# Editing a minibinder against a Desulfotalea psychrophila protein

The target, a protein from Desulfotalea psychrophila annotated as related to a transcription regulator: MLSHPYLATKEIRSYSQKDSQRDRKRWYQAKATLDKKKNNKQNQQFMQDTYLEATSAILKTMGHPIRLKVLYLLLEGECSTGELLAQLQTSHPNLSQHLNILRAQGLVTSKRDHTFIRNSITDKRIRKMLIDLRSFFQPEQTNSK

The starting binder, 72 residues long: SLKEEIESYLEMLEALIRMMQAAGVGEFDIAWLIRERKRLRRIAENSDSEKDLEKVANTLLNGMQIGINALE

Here is the predicted structure of the unmutated complex.
Amino acid sequence: MLSHPYLATKEIRSYSQKDSQRDRKRWYQAKATLDKKKNNKQNQQFMQDTYLEATSAILKTMGHPIRLKVLYLLLEGECSTGELLAQLQTSHPNLSQHLNILRAQGLVTSKRDHTFIRNSITDKRIRKMLIDLRSFFQPEQTNSK
Amino acid sequence: SLKEEIESYLEMLEALIRMMQAAGVGEFDIAWLIRERKRLRRIAENSDSEKDLEKVANTLLNGMQIGINALE
């Protein structure tokens, strides 16, 4: 399956040593630029504000019951869109819209697998946060076996 | 010029995103940075306001810092 010729021509070429060297040069340029700007109090404030904005956007995105249910389902493993739909009381177009919102924020990654789209949460920090959030409402486990 | 600085920052951010993708780190940050880079480029292309361009430049610097942090 993974060796289909059509897929091979569609994939981005491997990350060449030349590409890596060019990008590393720009990494050094970025580092030098940021070090130069570091003594500017205004720049330090903007950097802190950027993290806050990103965090706020994540929380807003997660603050919908359908999207949160999708995220909780994906904690158990990757799912096709059809598998998610089977676990939700919503329409396919509505689920597709919510999945688009989740993908736009990077909370859900989707990959094609034959005829299916597989959805997952790949960022370990996001998974940890969701596990902790879910535990707020789960009863304490009293029957350790 | 400020527009030249912005173009340089856009190139640096693009390289950081590619490095993050290749290293498999910061997937959440990647999605956010890709969207922000596209948005900021459009603002810079469609505005001659120095105030707008300064805001774009500062926001790009913040994005570059996010990329650097993810790669460290």

The site is mostly helical. The binder's first helix lies along target residues Asp23 to Thr33, its second meets Thr50, Ala54, Ile58 and the region around Asp123, and its third touches Trp27, Leu34, Phe46 and Met47, among others.

All structures and binding effects here are computed, not measured, and may be mistaken. Each mutant carries two edits to the binder and is compared with the parent sequence, the best design so far.

## Glu27Gly and Trp32Glu

On helix 2, Glu27 hydrogen-bonds to target Thr122, and Trp32 rests on target Thr50 and Ala54. Are Glu27Gly and Trp32Glu tolerated?

No, predicted affinity drops, and the parent stays. The mutant cannot be placed reliably. Putting a charge where a large ring covered a partly nonpolar patch may be costly.

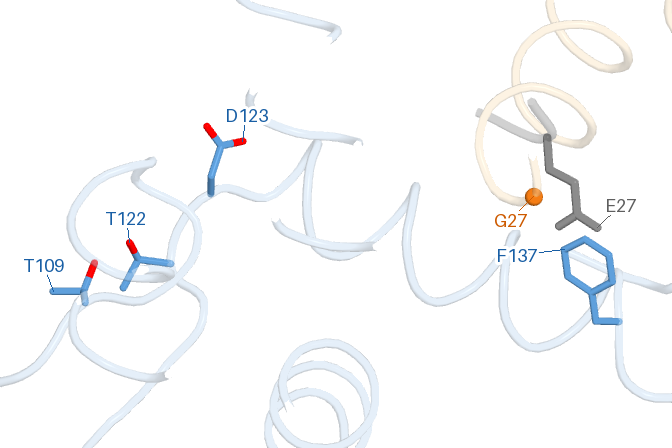
Glu27Gly near target Thr122 and Asp123, with the old side chain gray, the new residue orange and the target blue. The close-ups each come from a single predicted structure, whose polar contacts are dashed; the discussion ignores those that don't recur across predictions.

## Tyr9Phe and Asn58Glu

Tyr9 on helix 1 touches target Thr33, and Asn58 on helix 3 touches target Phe46. What follows from Tyr9Phe with Asn58Glu?

Modelled binding weakens, so both are dropped. With no trustworthy complex, we cannot separate the lost hydroxyl from the added charge.

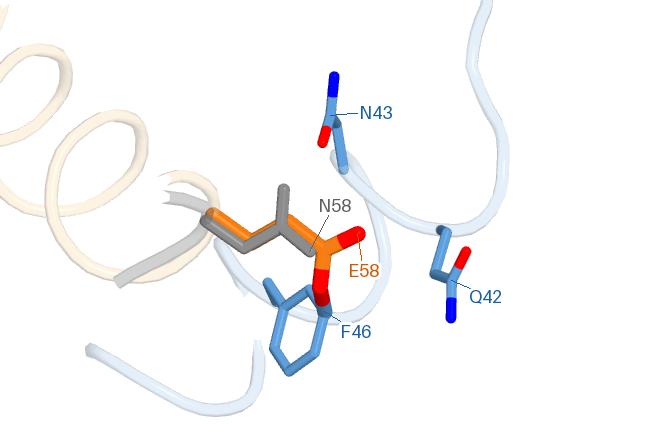
Asn58Glu beside target Asn43 and Phe46.

## Met12Gln and Trp32Met

Met12 on helix 1 lies against target Gln29 and Ala30, while Trp32 covers target Thr50 and Ala54. How do Met12Gln and Trp32Met compare with the parent?

They probably match it, and the parent stays. Gln12 keeps both contacts and hydrogen-bonds to the Ala30 backbone; Met32 retains only Ala54. Gains and losses may cancel.

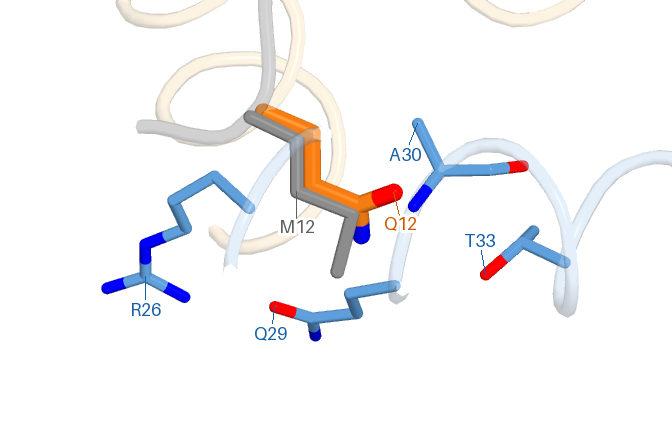
Met12Gln beside target Gln29 and Ala30.

## Phe28Val and Trp32Met

Phe28 on helix 2 touches target Ile58, Gly106 and Asp123, with a backbone hydrogen bond to the last. What would you expect from Phe28Val alongside Trp32Met, which removes the ring over target Thr50 and Ala54?

Probably little change, so the parent stays. Val28 meets target Gly106, Leu107 and Asp123, and Met32 meets target Tyr51 and Ala54. Smaller nonpolar side chains apparently serve in place of both rings.

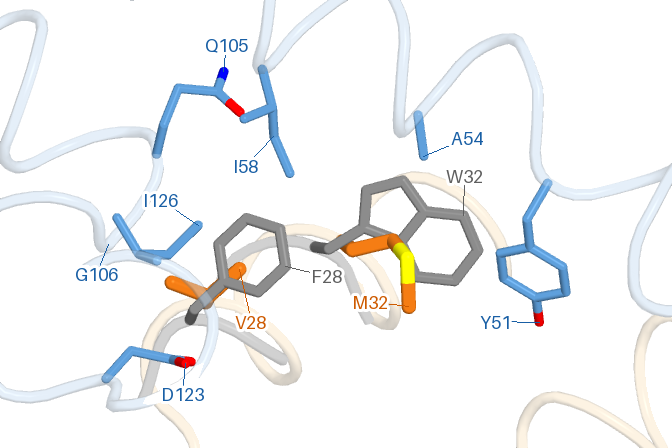
Phe28Val and Trp32Met among target Tyr51, Ala54, Ile58, Gly106 and Asp123.

## Met12Glu and Phe28Gln

Met12Glu puts a charge against target Gln29 and Ala30, and Phe28Gln replaces the ring on target Ile58 with an amide. What happens to affinity?

It is predicted to fall sharply, and neither edit is kept. The binder's position becomes uncertain, plausibly because two nonpolar contacts turn polar at once.

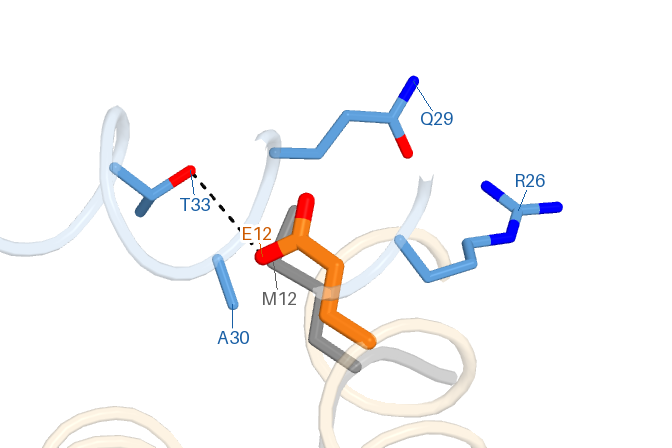
Met12Glu near target Arg26, Gln29 and Ala30.

## Glu11Phe and Leu61Lys

Glu11 on helix 1 grazes target Arg26, and Leu61 on helix 3 sits against target Leu34 and Lys37. Are Glu11Phe and Leu61Lys tolerated?

No, much predicted affinity is lost, and the parent stays. No dependable complex emerges. Lys61 might repel target Lys37, while Phe11 removes an acid near an arginine.

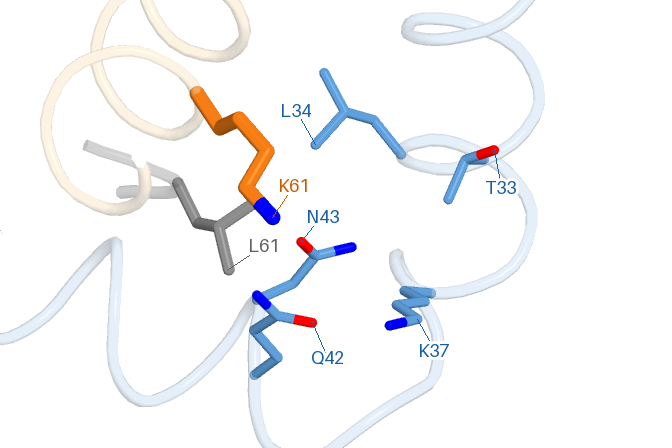
Leu61Lys beside target Leu34 and Lys37.

## Met19Gly and Glu27Gln

Met19 on helix 1 contacts target Asp23, Arg24 and Trp27, and Glu27 bonds to target Thr122. What is the consequence of Met19Gly with Glu27Gln?

Computed binding weakens, so we discard both. The docking is unresolved, but glycine offers no side chain to pack and tends to loosen a helix.

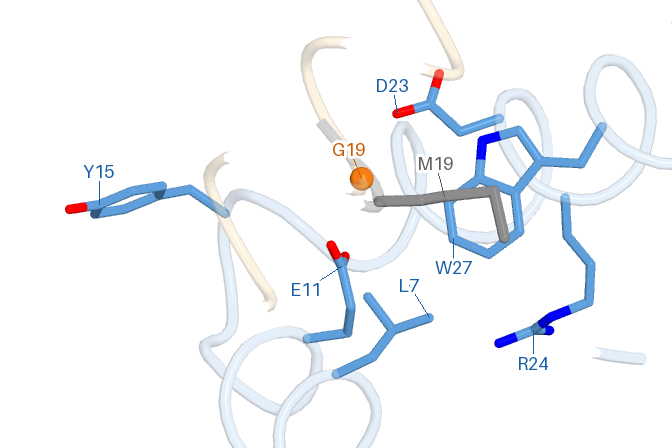
Met19Gly near target Asp23, Arg24 and Trp27.

## Ala15Asn and Arg35His

Ala15 on helix 1 fits against target Asp23 and Arg26, and Arg35 on helix 2 hydrogen-bonds to the backbone of target Ala104. How do Ala15Asn and Arg35His measure up?

They probably underperform the parent, which stays. No clear arrangement is found; asparagine may crowd its spot, and histidine may lack arginine's reach.

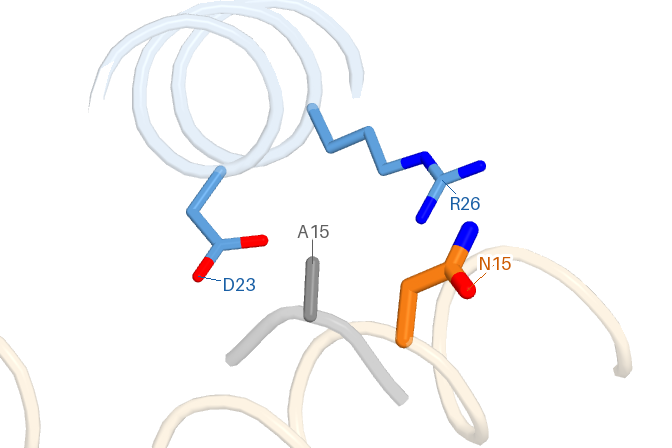
Ala15Asn facing target Asp23 and Arg26.

## Met19Phe and Leu61Ile

Met19Phe changes the contact with target Asp23, Arg24 and Trp27, and Leu61Ile the one with target Leu34 and Lys37. What should they do to binding?

Probably weaken it greatly, and both are rejected. The complex is too uncertain to inspect. Both replacements are hydrophobic, which suggests that shape matters at one or both positions.

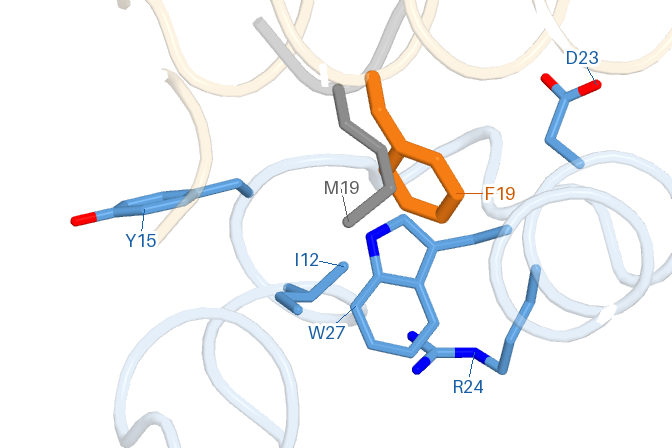
Met19Phe near target Asp23, Arg24 and Trp27.

## Phe28Val and Asp29Glu

Phe28 touches target Ile58, Gly106 and Asp123, and neighbouring Asp29 forms a salt bridge with target Arg125. What do Phe28Val and Asp29Glu do to affinity?

They raise it in the prediction, and this mutant becomes the parent. Val28 meets target Ile58, Asp123 and Ile126. Glu29 keeps the bridge, though close to the like charge of Asp123, and binder Ala31 and Arg35 now reach target Gln105. The pair may seat helix 2 better.

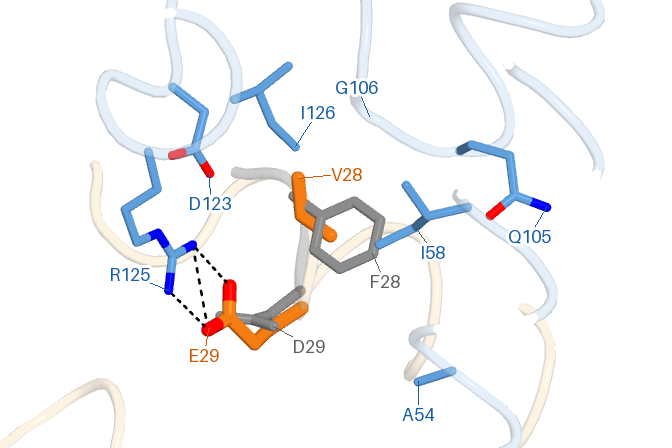
Phe28Val and Asp29Glu among target Ile58, Asp123, Arg125 and Ile126.

## Glu27Gly and Leu40Ala

Glu27 now hydrogen-bonds to target Thr109 and Thr122, while Leu40, also on helix 2, has no lasting target contact. Are Glu27Gly and Leu40Ala tolerated?

Yes, predicted affinity even improves, and both are carried forward. Gly27 bonds to target Asp123 through its backbone, and Ala40 still makes no regular contact. Glycine may allow a closer approach, which casts suspicion on Trp32Glu in the first mutant, although the parent differed then.

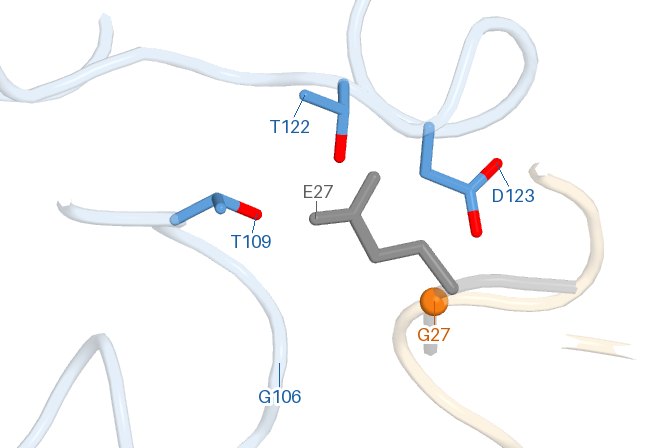
Glu27Gly near target Thr109, Thr122 and Asp123.

## Arg18Asn and Glu29Phe

Arg18 on helix 1 pairs with target Asp23, despite nearby target Arg22, and Glu29 pairs with target Arg125. What follows from Arg18Asn and Glu29Phe?

Modelled binding weakens, and the parent stays. Asn18 hydrogen-bonds to Asp23, and Phe29 lies on target Ala54 and Ile58. These contacts seemingly fail to replace two salt bridges.

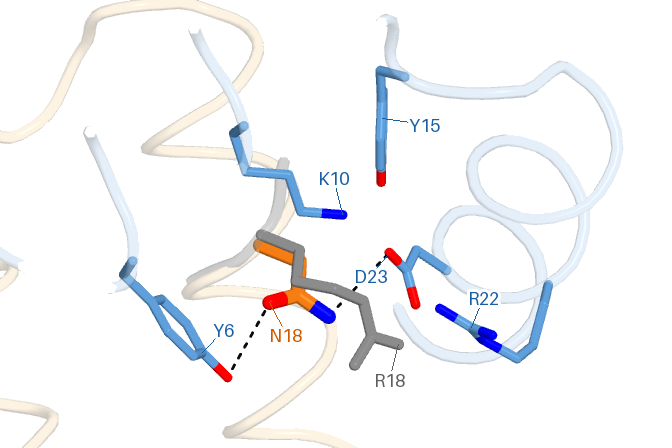
Arg18Asn beside target Arg22 and Asp23.

## Ala15His and Glu72Asp

Ala15 nestles against target Asp23 and Arg26, and terminal Glu72 forms a salt bridge with target Lys31. How do Ala15His and Glu72Asp compare with the parent?

They probably fall far behind, and neither is kept. No convincing placement appears. Histidine may be too bulky here, and aspartate too short.

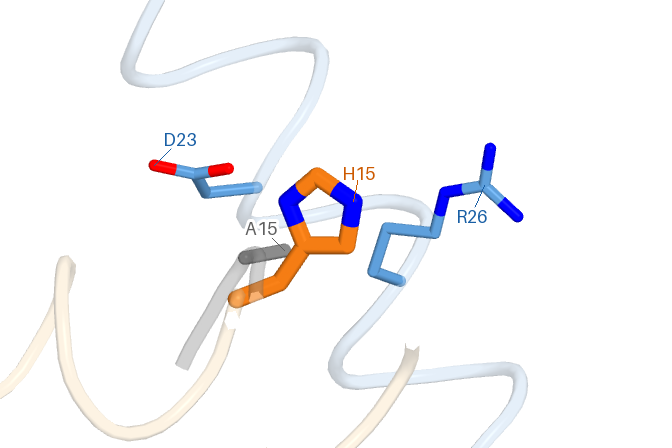
Ala15His facing target Asp23 and Arg26.

## Met64Tyr and Gln65Asn

On helix 3, Met64 contacts target Ala30, Thr33 and Leu34, and Gln65 contacts target Leu34 and Met47. What would you expect of Met64Tyr with Gln65Asn?

Probably much weaker binding, so the parent stays. The modelled complex is unreliable, but a rigid ring beside a shortened amide could spoil the fit around Leu34.

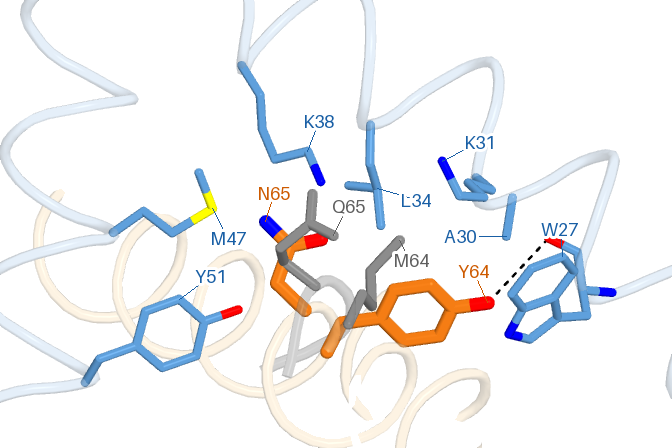
Met64Tyr and Gln65Asn around target Ala30, Leu34 and Met47.

## Trp32Met and Thr59Ile

Trp32 rests on target Thr50 and Ala54, and Thr59 on helix 3 only brushes target Phe46. What do Trp32Met and Thr59Ile do to affinity?

Computed affinity rises, giving a new parent. Met32 spans target Thr50, Tyr51 and Ala54, binder Glu29 gains packing and a hydrogen bond with Tyr51, and Ile59 remains marginal. Methionine may make room for Glu29, but its earlier pairings were neutral, so it cannot take sole credit.

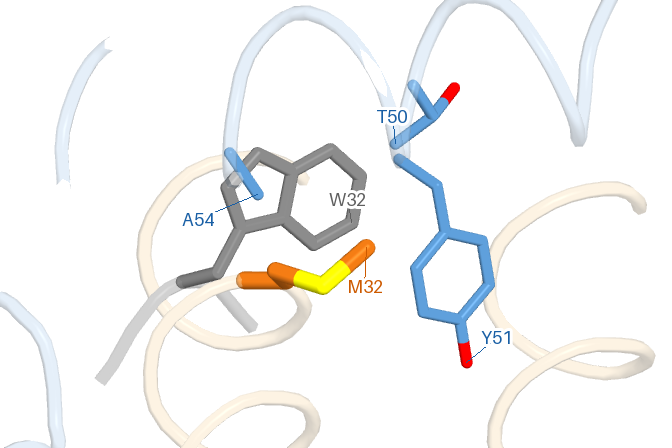
Trp32Met against target Thr50, Tyr51 and Ala54.

## Met12Gln and Glu14Lys

Met12 lies on target Gln29 and Ala30, whereas Glu14, also on helix 1, makes no consistent contact. Are Met12Gln and Glu14Lys tolerated?

No, predicted affinity drops steeply, and the parent stays. Gln12 adds hydrogen bonds to target Thr33 and the Ala30 backbone, Lys14 stays clear, and binder Glu29 loses target Tyr51. Since Gln12 appeared in a neutral mutant earlier, the charge reversal near a basic target helix is a suspect, though unproven.

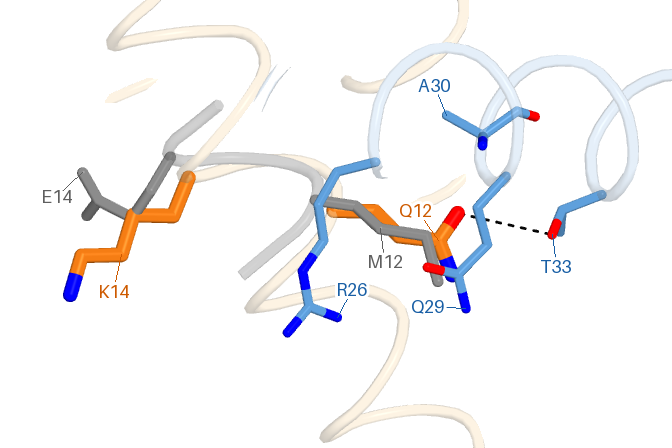
Met12Gln beside target Gln29, Ala30 and Thr33.

## Ile34Glu and Gln65Asp

Ile34 on helix 2 has no regular target partner, while Gln65 touches target Leu34 and Met47. What is the consequence of Ile34Glu with Gln65Asp?

Predicted binding becomes far weaker, so both are dropped. Glu34 finds no partner and Asp65 keeps the same neighbours, but binder Val28 leaves target Ile58 and Glu29 leaves target Tyr51. A charge against nonpolar side chains is probably unwelcome.

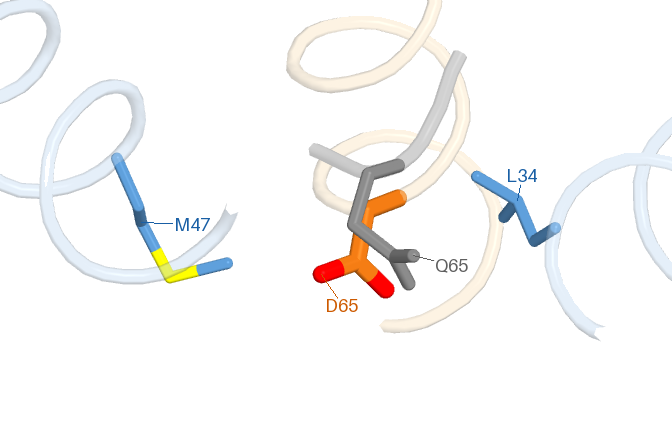
Gln65Asp against target Leu34 and Met47.

## Leu16Ser and Glu72Asp

Leu16 on helix 1 leans on target Trp27, and Glu72 pairs with target Lys31. How do Leu16Ser and Glu72Asp measure up?

They probably underperform badly, and the parent stays. Both new side chains merely skim Trp27, and the salt bridge disappears. They seem too short to replace the original contacts.

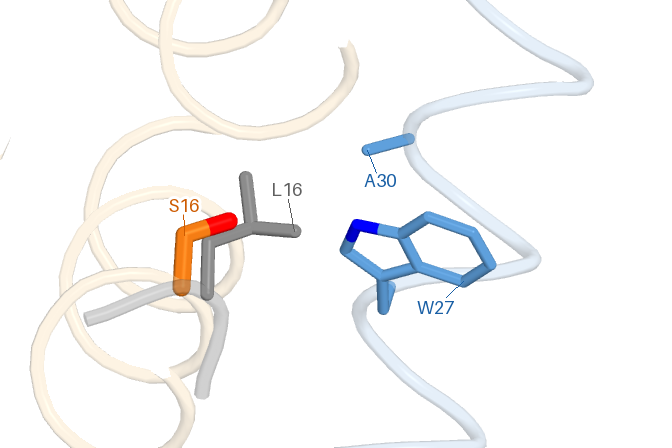
Leu16Ser near target Trp27 and Ala30.

## Glu36Ser and Leu71Val

Glu36 on helix 2 rests on target Thr50, and Leu71 on helix 3 grazes target Trp27. What should Glu36Ser and Leu71Val do to binding?

Probably weaken it severely, so neither is kept. Ser36 hardly reaches Thr50, although Val71 packs against Trp27. Binder Glu29 loses target Tyr51 and Ala31 loses target Gln105, suggesting that helix 2 shifts.

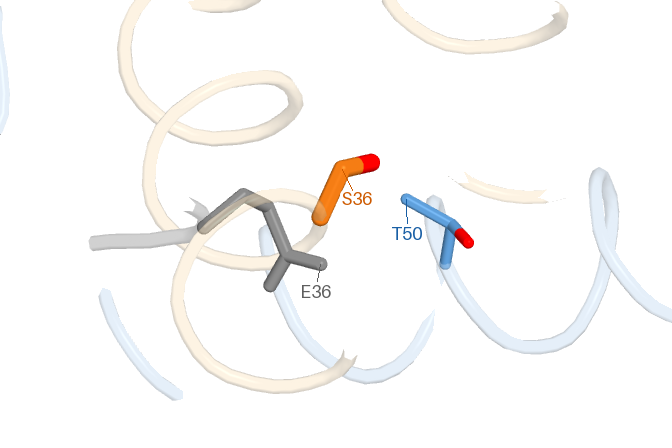
Glu36Ser beside target Thr50.

## What the predictions favor

The best design carries Glu27Gly, Phe28Val, Asp29Glu, Trp32Met, Leu40Ala and Thr59Ile. It is predicted to bind far better than the start, with a confidently modelled interface.

Its sequence: SLKEEIESYLEMLEALIRMMQAAGVGGVEIAMLIRERKRARRIAENSDSEKDLEKVANILLNGMQIGINALE

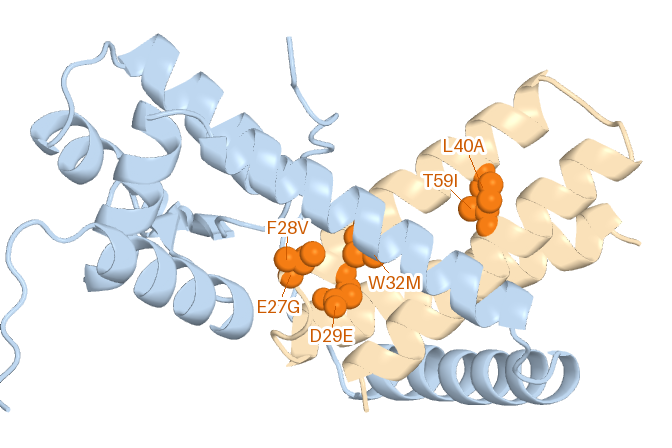
The final complex, with the target pale blue, the binder pale orange and the changed side chains as orange spheres.

Because edits came in pairs, each preference is an inference. On binder helix 2, the predictions favor glycine at 27, a compact nonpolar residue at 28 against target Ile58 and Ile126, and methionine at 32 over target Thr50, Tyr51 and Ala54. Glutamate at 29 reaches both target Arg125 and Tyr51, and Arg35 bonds to target Gln105.

On helices 1 and 3, they favor the original chemistry: small Ala15, Leu16 and Met19 against target Trp27, Leu61 against target Lys37, and Met64 and Gln65 around target Leu34. Long charged side chains at binder positions 11, 18 and 72 supply salt bridges to target Arg26, Asp23 and Lys31.

They argue against bulk at binder position 15, added charge at 12, 32, 61 or 65, and shortening the side chains at 16, 19, 36 or 72.